The target is an HTH marR-type domain-containing protein.

Target sequence: MKPSQAILASHVGLTGLPGYALRRAANAMMADLAGRLADLDLRISDSAVLQVVGEKTGMTSSEIGTILEIQRANMVPILDRLDAAGLIRREPIDRKSQAIVLTARGRDMLAEIRCVVQKFEDDLMARIPARHRPHFLPALRALMD

Starting binder sequence: MSEKMRERLKEYNVNTPLGYFDAGEYVAMVVFERFKERARKKGSPNFERNAKRFGYRLKRAYIRLFRDGFDSFEALYDLLLEAAEELYKEYF

The predicted pose of the binder on its target:
């Protein structure tokens, strides 16, 4: 007879299975990052968009969405939120399209985001035993392909 | 949860970490707006300040639920409704 679902999850040692452990670790790290960005009044998607726009100027909403794998309908509320916060503005490229551009305040926020993200990545790596650190990213890349 | 929400959730690429997290944020936003409107209609004092605080707390609740894992977006919605009811009493 199977134990209850709650008991099974806590006692079967599912964290000993690499695939399950990977999902749990990813959830924990994404929640950690989301918490840090919430202190800046930003969502992870807000941060992702600002970072992409900061890397290459002149992109349309569609191009940003393609890079981030965010569907067009979901880009609208993100860009509206960033515009309302004064972090981006829209500049016409031609009659049919607009470039998404950082404002001065957007550039300042991006600098804060980069610091937060760097600290997060440093803290993540510090949780990994030193003997495993050189292999961590290569192992993950093998699973991403 | 409504059919409109179910259709909207289909627009998220839940096979990517960003898309999966964003889908849950959409659910949290729907819950937030529902309770914010309830508080507005009630005429709660200090509405703007308390609505912002309520929203932040609900966002933190979502982040915790994401960390712990949830069985489905419908389950997430029910859990967030419960959290929102408790937070509503605190702020409104």
């Amino acid at each position: 007879m199977k134990p209850s679902q709650a008991i099974l999850a806590s006692h079967v040692g599912l964290t000993g299975l690499p695939g399950y452990a990977l999902r749990r670790a990813a959830n924990a790290m994404m929640a950690d990052l989301a918490g840090r960005l919430a202190d800046l009044d930003l969502r992870i998607s807000d941060s992702a968009v600002l970072q992409v726009v900061g890397e290459k100027t002149g992109m349309t909403s569609s191009e940003i969405g393609t890079i981030l794998e965010i569907q067009r309908a979901n880009m609208v509320p993100i860009l509206d939120r960033l515009d309302a916060a004064g972090l981006i503005r829209r500049e016409p490229i031609d009659r049919k399209s607009q470039a998404i551009v950082l404002t001065a305040r957007g550039r300042d926020m991006l600098a804060e985001i980069r610091c937060v993200v760097q600290k997060f990545e440093d803290d993540l790596m510090a949780r990994i035993p030193a003997r495993h650190r050189p292999h961590f990213l290569p192992a993950l890349r093998a699973l991403m392909d | 949860m409504s059919e409109k929400m179910r259709e909207r959730l289909k627009e998220y690429n839940v096979n990517t970490p960003l898309g999966y997290f964003d889908a849950g944020e959409y659910v949290a936003m729907v819950v937030f707006e529902r309770f914010k409107e309830r508080a507005r209609k009630k005429g709660s004092p200090n509405f703007e300040r308390n609505a912002k605080r309520f929203g932040y707390r609900l966002k933190r609740a979502y982040i915790r639920l994401f960390r712990d894992g949830f069985d489905s977006f419908e389950a997430l919605y029910d859990l967030l409704l419960e959290a929102a009811e408790e937070l509503y009493k605190e702020y409104f």

The structures and the effect of every change are inferred from computational predictions, and none of them has been measured.

## Candidate 1: position 11

The first change is E to N at position 11, in the binder's first helix, where the glutamate makes hydrogen bonds involving backbone atoms with the target's Q71 and N74. Predicted binding is essentially unchanged, so the starting design remains the running best.

Asparagine keeps both bonds despite being shorter and uncharged. Since they run through the backbone, the identity of the side chain probably matters little.

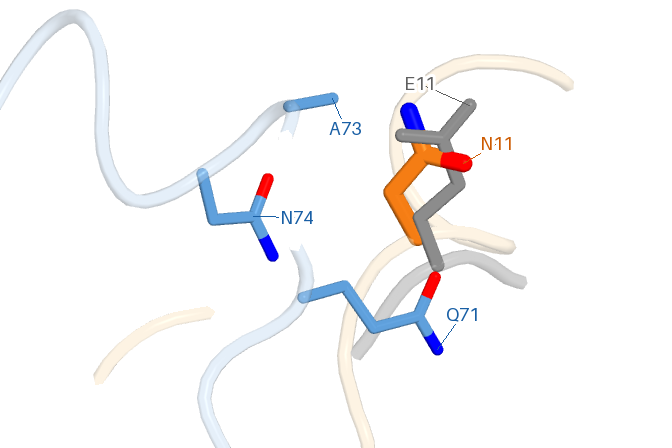
E to N at binder position 11, with the old side chain in gray, the new one in orange and the target's Q71, A73 and N74 in blue. Throughout, dashed lines are the polar contacts of just the one model drawn; a bond that most other predictions lack is treated as absent in the text.

## Candidate 2: position 8

About a turn earlier in the same helix, the binder's R8 hydrogen bonds to the target's N74. With R to G at position 8, binding is predicted to be weaker, and the arginine stays.

This variant cannot be placed on the target reliably, so there are no new contacts to read. Glycine removes the side chain that reaches N74 and also tends to loosen a helix; either effect could account for the loss.

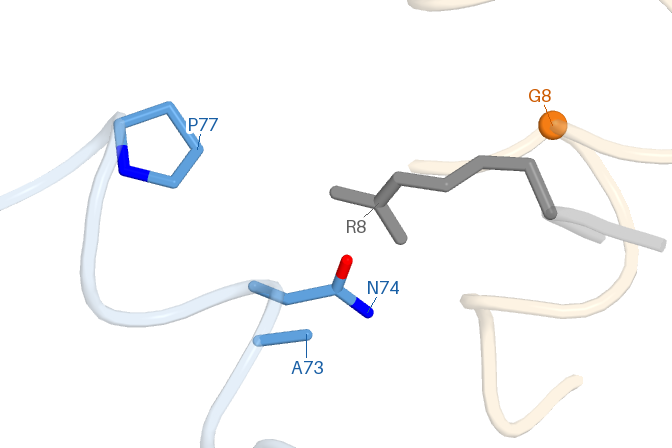
R to G at binder position 8, near the target's A73, N74 and P77.

## Candidate 3: position 22

Next is D to Q at position 22, in the binder's second helix, where the aspartate only grazes the target's S45. The prediction is for weaker binding, and the change is dropped.

No dependable arrangement of the complex emerges, which leaves the cause unclear. Removing the charge and lengthening the side chain evidently does not help when the new tip is a polar amide.

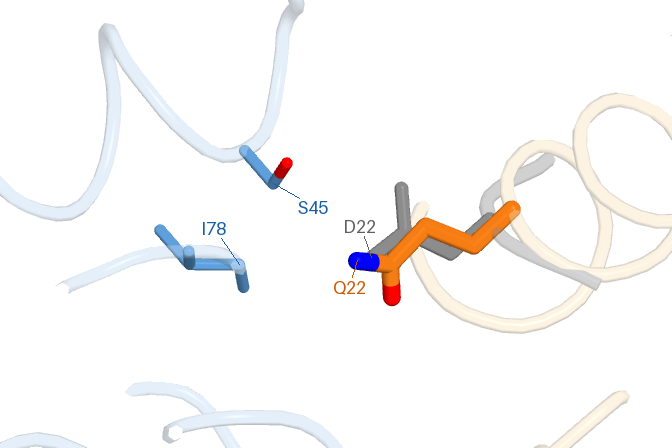
D to Q at binder position 22, with the target's S45 and I78.

## Candidate 4: position 11

This candidate carries E to Q at position 11, replacing the binder glutamate that has backbone hydrogen bonds with the target's Q71 and N74. Predicted binding holds level, and the running best is still the starting design.

Both bonds persist. Glutamine preserves the length of glutamate while removing its charge, so the negative charge appears to contribute little here.

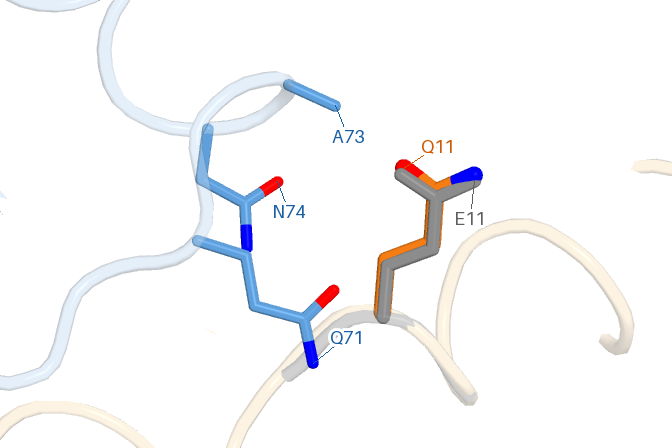
E to Q at binder position 11, beside the target's Q71, A73 and N74.

## Candidate 5: position 29

The change is M to D at position 29, in the binder's second helix, where the methionine has no consistent contact with the target. Predicted binding is stronger, and this candidate becomes the running best.

The new aspartate forms a salt bridge with the target's R43, a loop residue that already rests against the binder's E25, one helical turn from position 29. The likely gain is that an idle hydrophobic side chain gives way to a charge that complements the arginine.

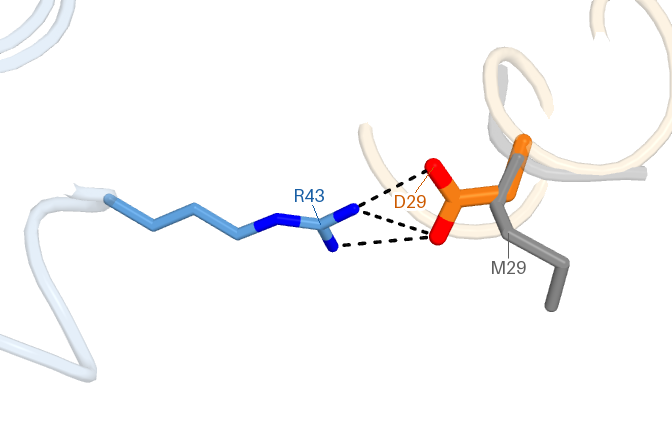
M to D at binder position 29, with the target's R43.

## Candidate 6: positions 11 and 68

Two changes come together: E to N at position 11 and D to E at position 68. The binder's E11 has its backbone hydrogen bonds with the target's Q71 and N74, while D68, in the binder's third helix, brushes the target's R24. The pair makes no appreciable difference to predicted binding, and neither is kept.

N11 retains both bonds, and E68 finds no lasting partner. An unaltered backbone interaction and the loss of a marginal contact would both be expected to cost little.

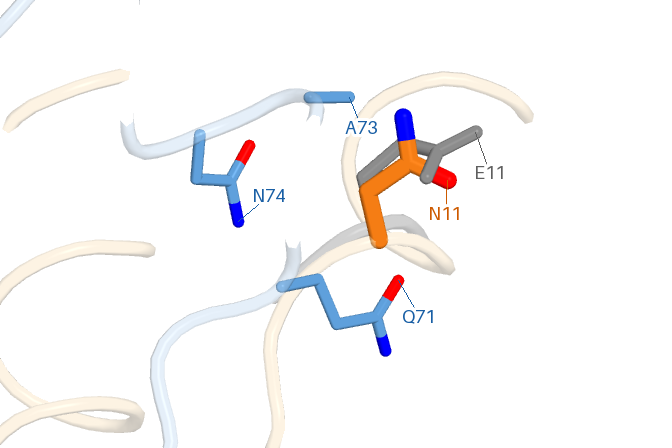
E to N at binder position 11, shown with the target's Q71, A73 and N74.

## Candidate 7: position 25

Here the change is E to P at position 25, where the binder's glutamate lies against the target's R43. Binding comes out far weaker in the prediction, and E25 is retained.

The binder no longer takes up a well-defined position on the target. Proline lacks the amide hydrogen that a helix needs, so it probably distorts the second helix, which also presents L18, F21 and D29 to the target. That damage cannot be separated from the loss of the glutamate itself.

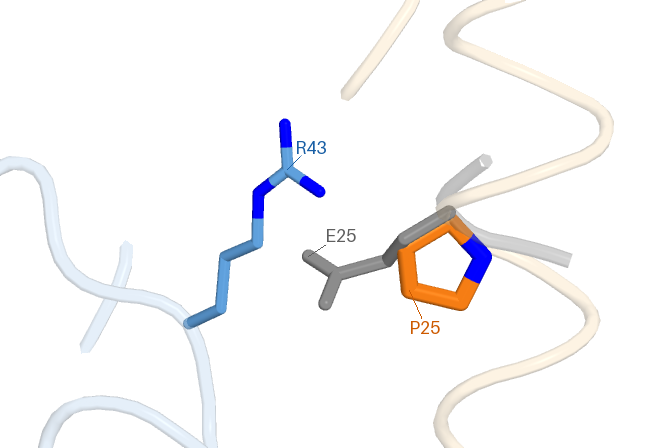
E to P at binder position 25, next to the target's R43.

## Candidate 8: position 68

D to E at position 68 now appears alone, lengthening the binder aspartate that lightly touches the target's R24. Predicted binding is about the same, so the running best keeps D68.

This time E68 makes a backbone hydrogen bond with R24. The neighbouring binder residue R67 gains a hydrogen bond to the backbone of the target's A28, but also comes close to the like charge of the target's R127. These effects may offset each other, or each may simply be small.

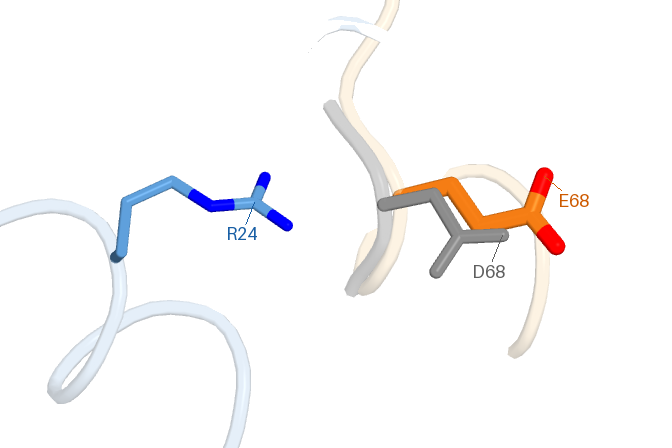
D to E at binder position 68, with the target's R24.

## Candidate 9: position 67

In the binder's third helix, R67 lies across the target's A28 and A31. Changing R to W at position 67 makes predicted binding much weaker, and the arginine stays.

The modelled complex is too uncertain to show what tryptophan touches. Two alanines on a helix make a shallow surface that a flexible arginine can follow closely, and a rigid indole may be too bulky to fit there.

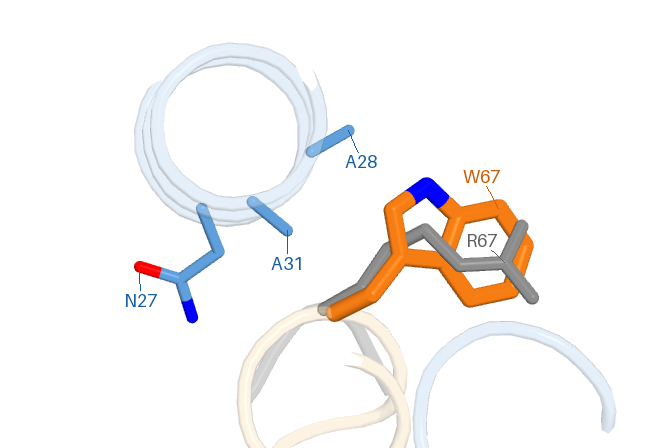
R to W at binder position 67, facing the target's N27, A28 and A31.

## Candidate 10: positions 22 and 66

This candidate combines D to L at position 22 with F to L at position 66. The binder's D22 just reaches the target's S45, and its F66 sits against the target's N27 and M30. Far weaker binding is predicted, and both changes are discarded.

There is no trustworthy placement to inspect. Leucine may fail to cover the surface that the phenyl ring occupies, but this candidate alone cannot divide the blame between the two changes.

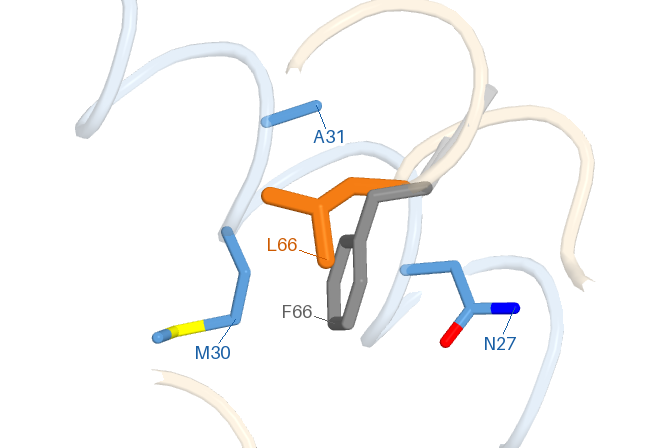
F to L at binder position 66, with the target's N27, M30 and A31.

## Candidate 11: position 22

D to L at position 22 is now made by itself, again replacing the binder aspartate at the edge of the target's S45. Predicted binding is weaker, and the running best stands.

Leucine still only skims S45. The binder's E25 gains a salt bridge with the target's R43, but its T16 loses contact with the target's E69, and its L18 with the target's I44 and S45. The branched side chain seems to disturb nearby packing while adding little of its own. The drop is smaller than in the previous candidate, which suggests that replacing F66 carries a separate cost.

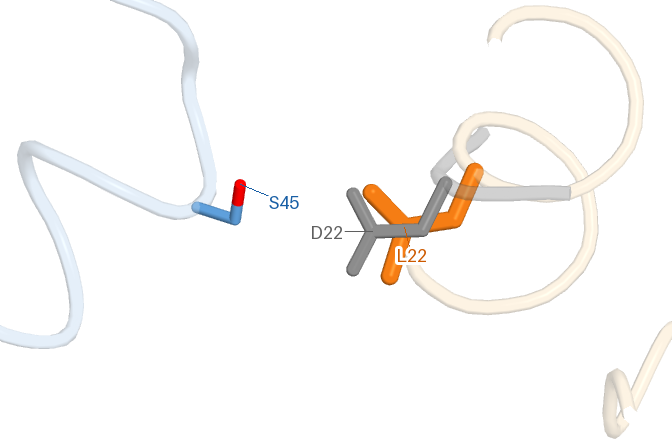
D to L at binder position 22, near the target's S45.

## Candidate 12: position 12

The binder's Y12, in the loop after the first helix, leans on the target's N74. With Y to H at position 12, predicted binding scarcely moves, and tyrosine is kept.

Histidine rests on N74 as well. A smaller flat ring apparently serves for this contact, with no evident need for the tyrosine hydroxyl.

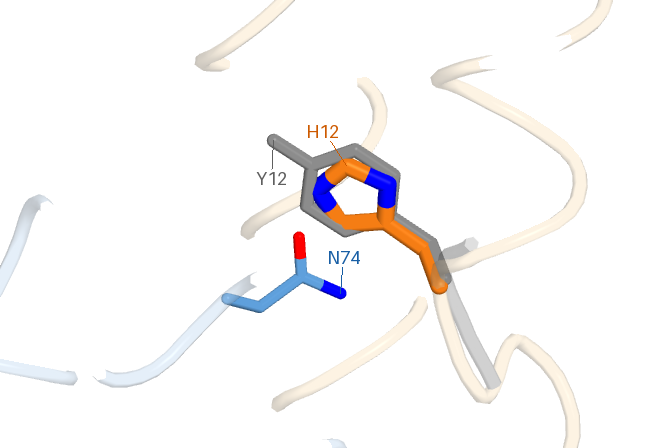
Y to H at binder position 12, with the target's N74.

## Candidate 13: position 11

E to N at position 11 returns, now as the only change to a running best that contains D29. The binder's glutamate has backbone hydrogen bonds with the target's Q71 and N74. Once more predicted binding is comparable, and the change is not carried forward.

Asparagine keeps only the bond to N74, and the binder's R60 stops packing against the target's G35. Neither loss registers in the outcome, so these particular contacts may carry little weight.

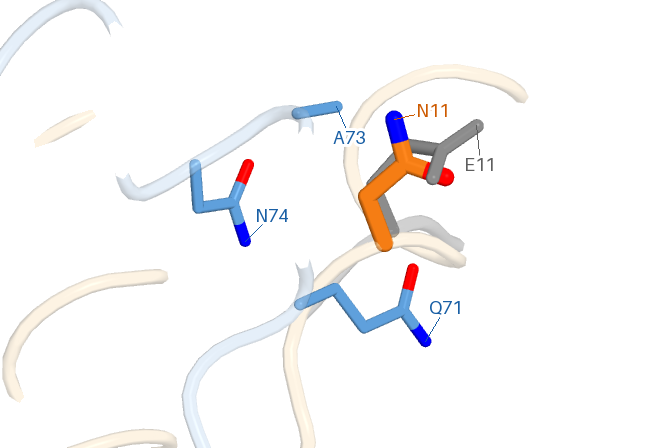
E to N at binder position 11, alongside the target's Q71, A73 and N74.

## Candidate 14: position 22

The change is D to M at position 22, where the binder's aspartate makes only glancing contact with the target's S45. Stronger binding is predicted, and M22 joins D29 in the running best.

Methionine packs against the target's S45 and I70, extending the patch that the binder's L18 already covers. Elsewhere, the binder's D68 settles against the target's S4. Since glutamine and leucine both weaken predicted binding here, neither length nor hydrophobicity seems sufficient alone. Methionine is long, unbranched and nonpolar, which probably lets it reach I70 without displacing its neighbours.

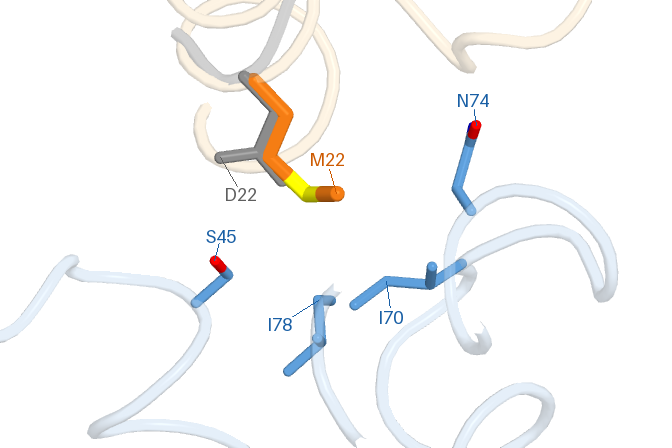
D to M at binder position 22, with the target's S45, I70, N74 and I78.

## Candidate 15: position 56

Y to R at position 56 replaces a tyrosine in the binder's third helix that touches the target's A38 and hydrogen bonds to its D39. The result is no real shift in predicted binding, and Y56 stays.

Arginine gives up those contacts for a salt bridge with the target's D41, and the contact between the binder's D68 and the target's S4 disappears. It looks like an even trade: a new salt bridge need not help if it replaces useful interactions.

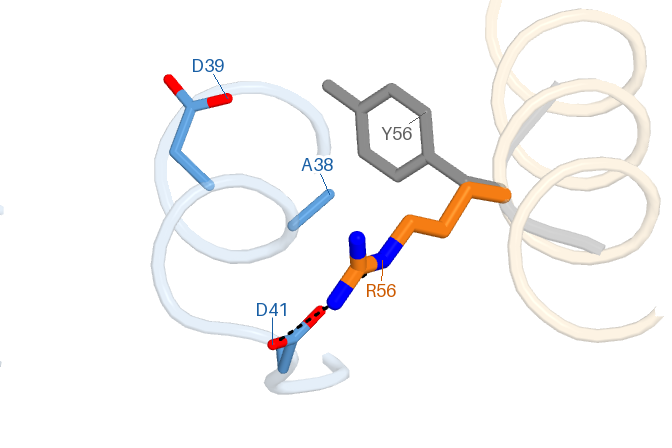
Y to R at binder position 56, near the target's A38, D39 and D41.

## Candidate 16: positions 11 and 59

This candidate pairs E to K at position 11 with K to Y at position 59. The binder's E11 makes backbone hydrogen bonds with the target's Q71 and N74, and its K59, in the third helix, hardly reaches the target's A38 and D41. Together they give stronger predicted binding, and both enter the running best.

K11 keeps the same bonds, Y59 packs against A38, and the binder's D68 loses its contact with the target's S4. A ring covering the alanine is a plausible source of the gain, especially as position 11 has been indifferent to other changes. However, neither change is tested alone, and the charge reversal at position 11 could also contribute.

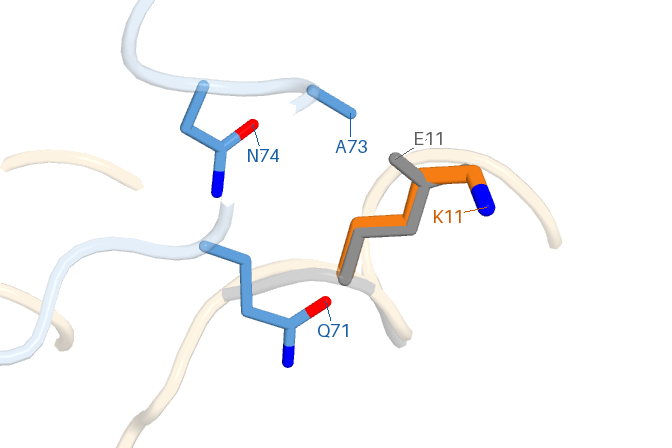
E to K at binder position 11, with the target's Q71, A73 and N74.

## Candidate 17: position 59

Y to W at position 59 enlarges the binder ring that sits on the target's A38. Predicted binding becomes weaker, so the tyrosine is retained.

Tryptophan reaches the target's A34 as well as A38, but the binder's Y56 loses both its packing against A38 and its hydrogen bond to the target's D39. The binder's E25 also comes away from the target's R43. The larger ring probably crowds its neighbours, costing more than its extra contact returns.

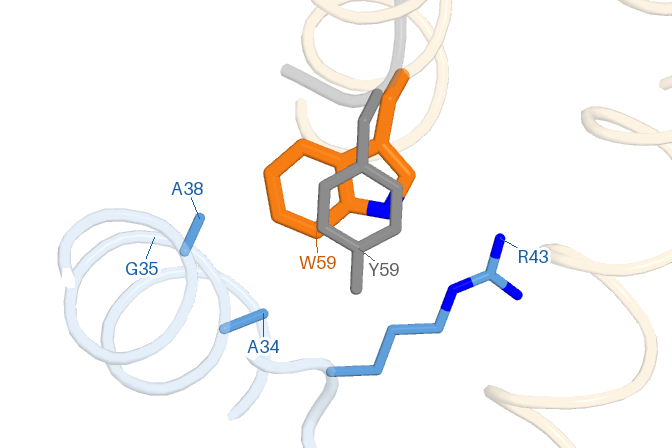
Y to W at binder position 59, among the target's A34, G35, A38 and R43.

## Candidate 18: position 72

The change is S to N at position 72, in a binder loop where the serine makes faint contact with the target's M1. Predicted binding stays much as it was, and the serine is kept.

Asparagine has no persistent contact with the target. The position lies at the rim of the interface, opposite a chain end that is probably mobile, which would explain the indifference.

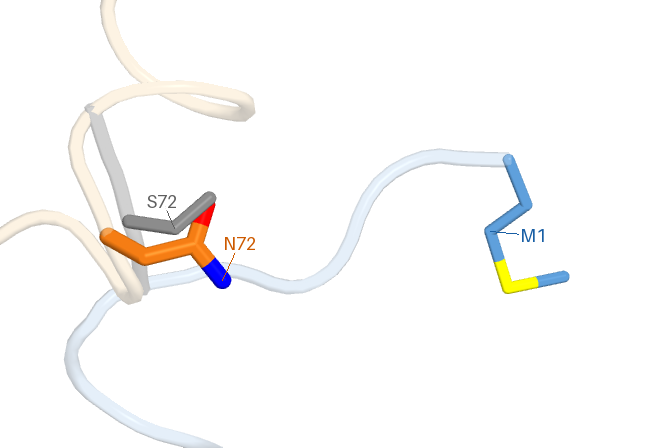
S to N at binder position 72, with the target's M1.

## The overall best design

Candidate 16 is the best of the series, with far stronger predicted binding than the starting design and a confidently modelled interface. It carries E to K at position 11, D to M at position 22, M to D at position 29 and K to Y at position 59.

Final binder sequence: MSEKMRERLKKYNVNTPLGYFMAGEYVADVVFERFKERARKKGSPNFERNAKRFGYRLYRAYIRLFRDGFDSFEALYDLLLEAAEELYKEYF

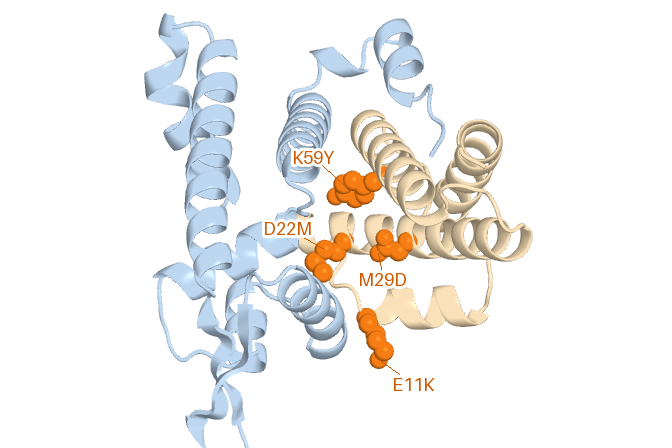
The whole final complex, with the target in pale blue, the binder in pale orange and the side chains that differ from the start as orange spheres.

## What this target wants from a binder

The predictions favor a nonpolar centre on the binder's second helix, where P17, L18, F21 and M22 cover the target's M30, A34, I44, S45 and I70. The first three are never varied, so their role is inferred from contacts alone. At position 22, flexible, nonpolar methionine does better than aspartate, glutamine or leucine. Beside this patch, acidic residues at binder positions 25 and 29 suit the target's R43.

Along the third helix, the favored design lays Y56, Y59, I63, F66 and R67 over the alanine-rich target helix from N27 to A38, while the binder's Y56 and R60 make polar bonds to the target's D39. Near the target's N74, the predictions favor keeping arginine at binder position 8 and accept either tyrosine or histidine at 12. Binder position 11 bonds through backbone atoms and tolerates several polar side chains, and conservative changes at 68 and 72 make little difference.

The predictions argue against glycine at position 8, proline at 25, tryptophan at 59 or 67, and probably leucine at 66. They favor giving an underused position a side chain that matches the nearby target surface while leaving the main contacts of its neighbours in place.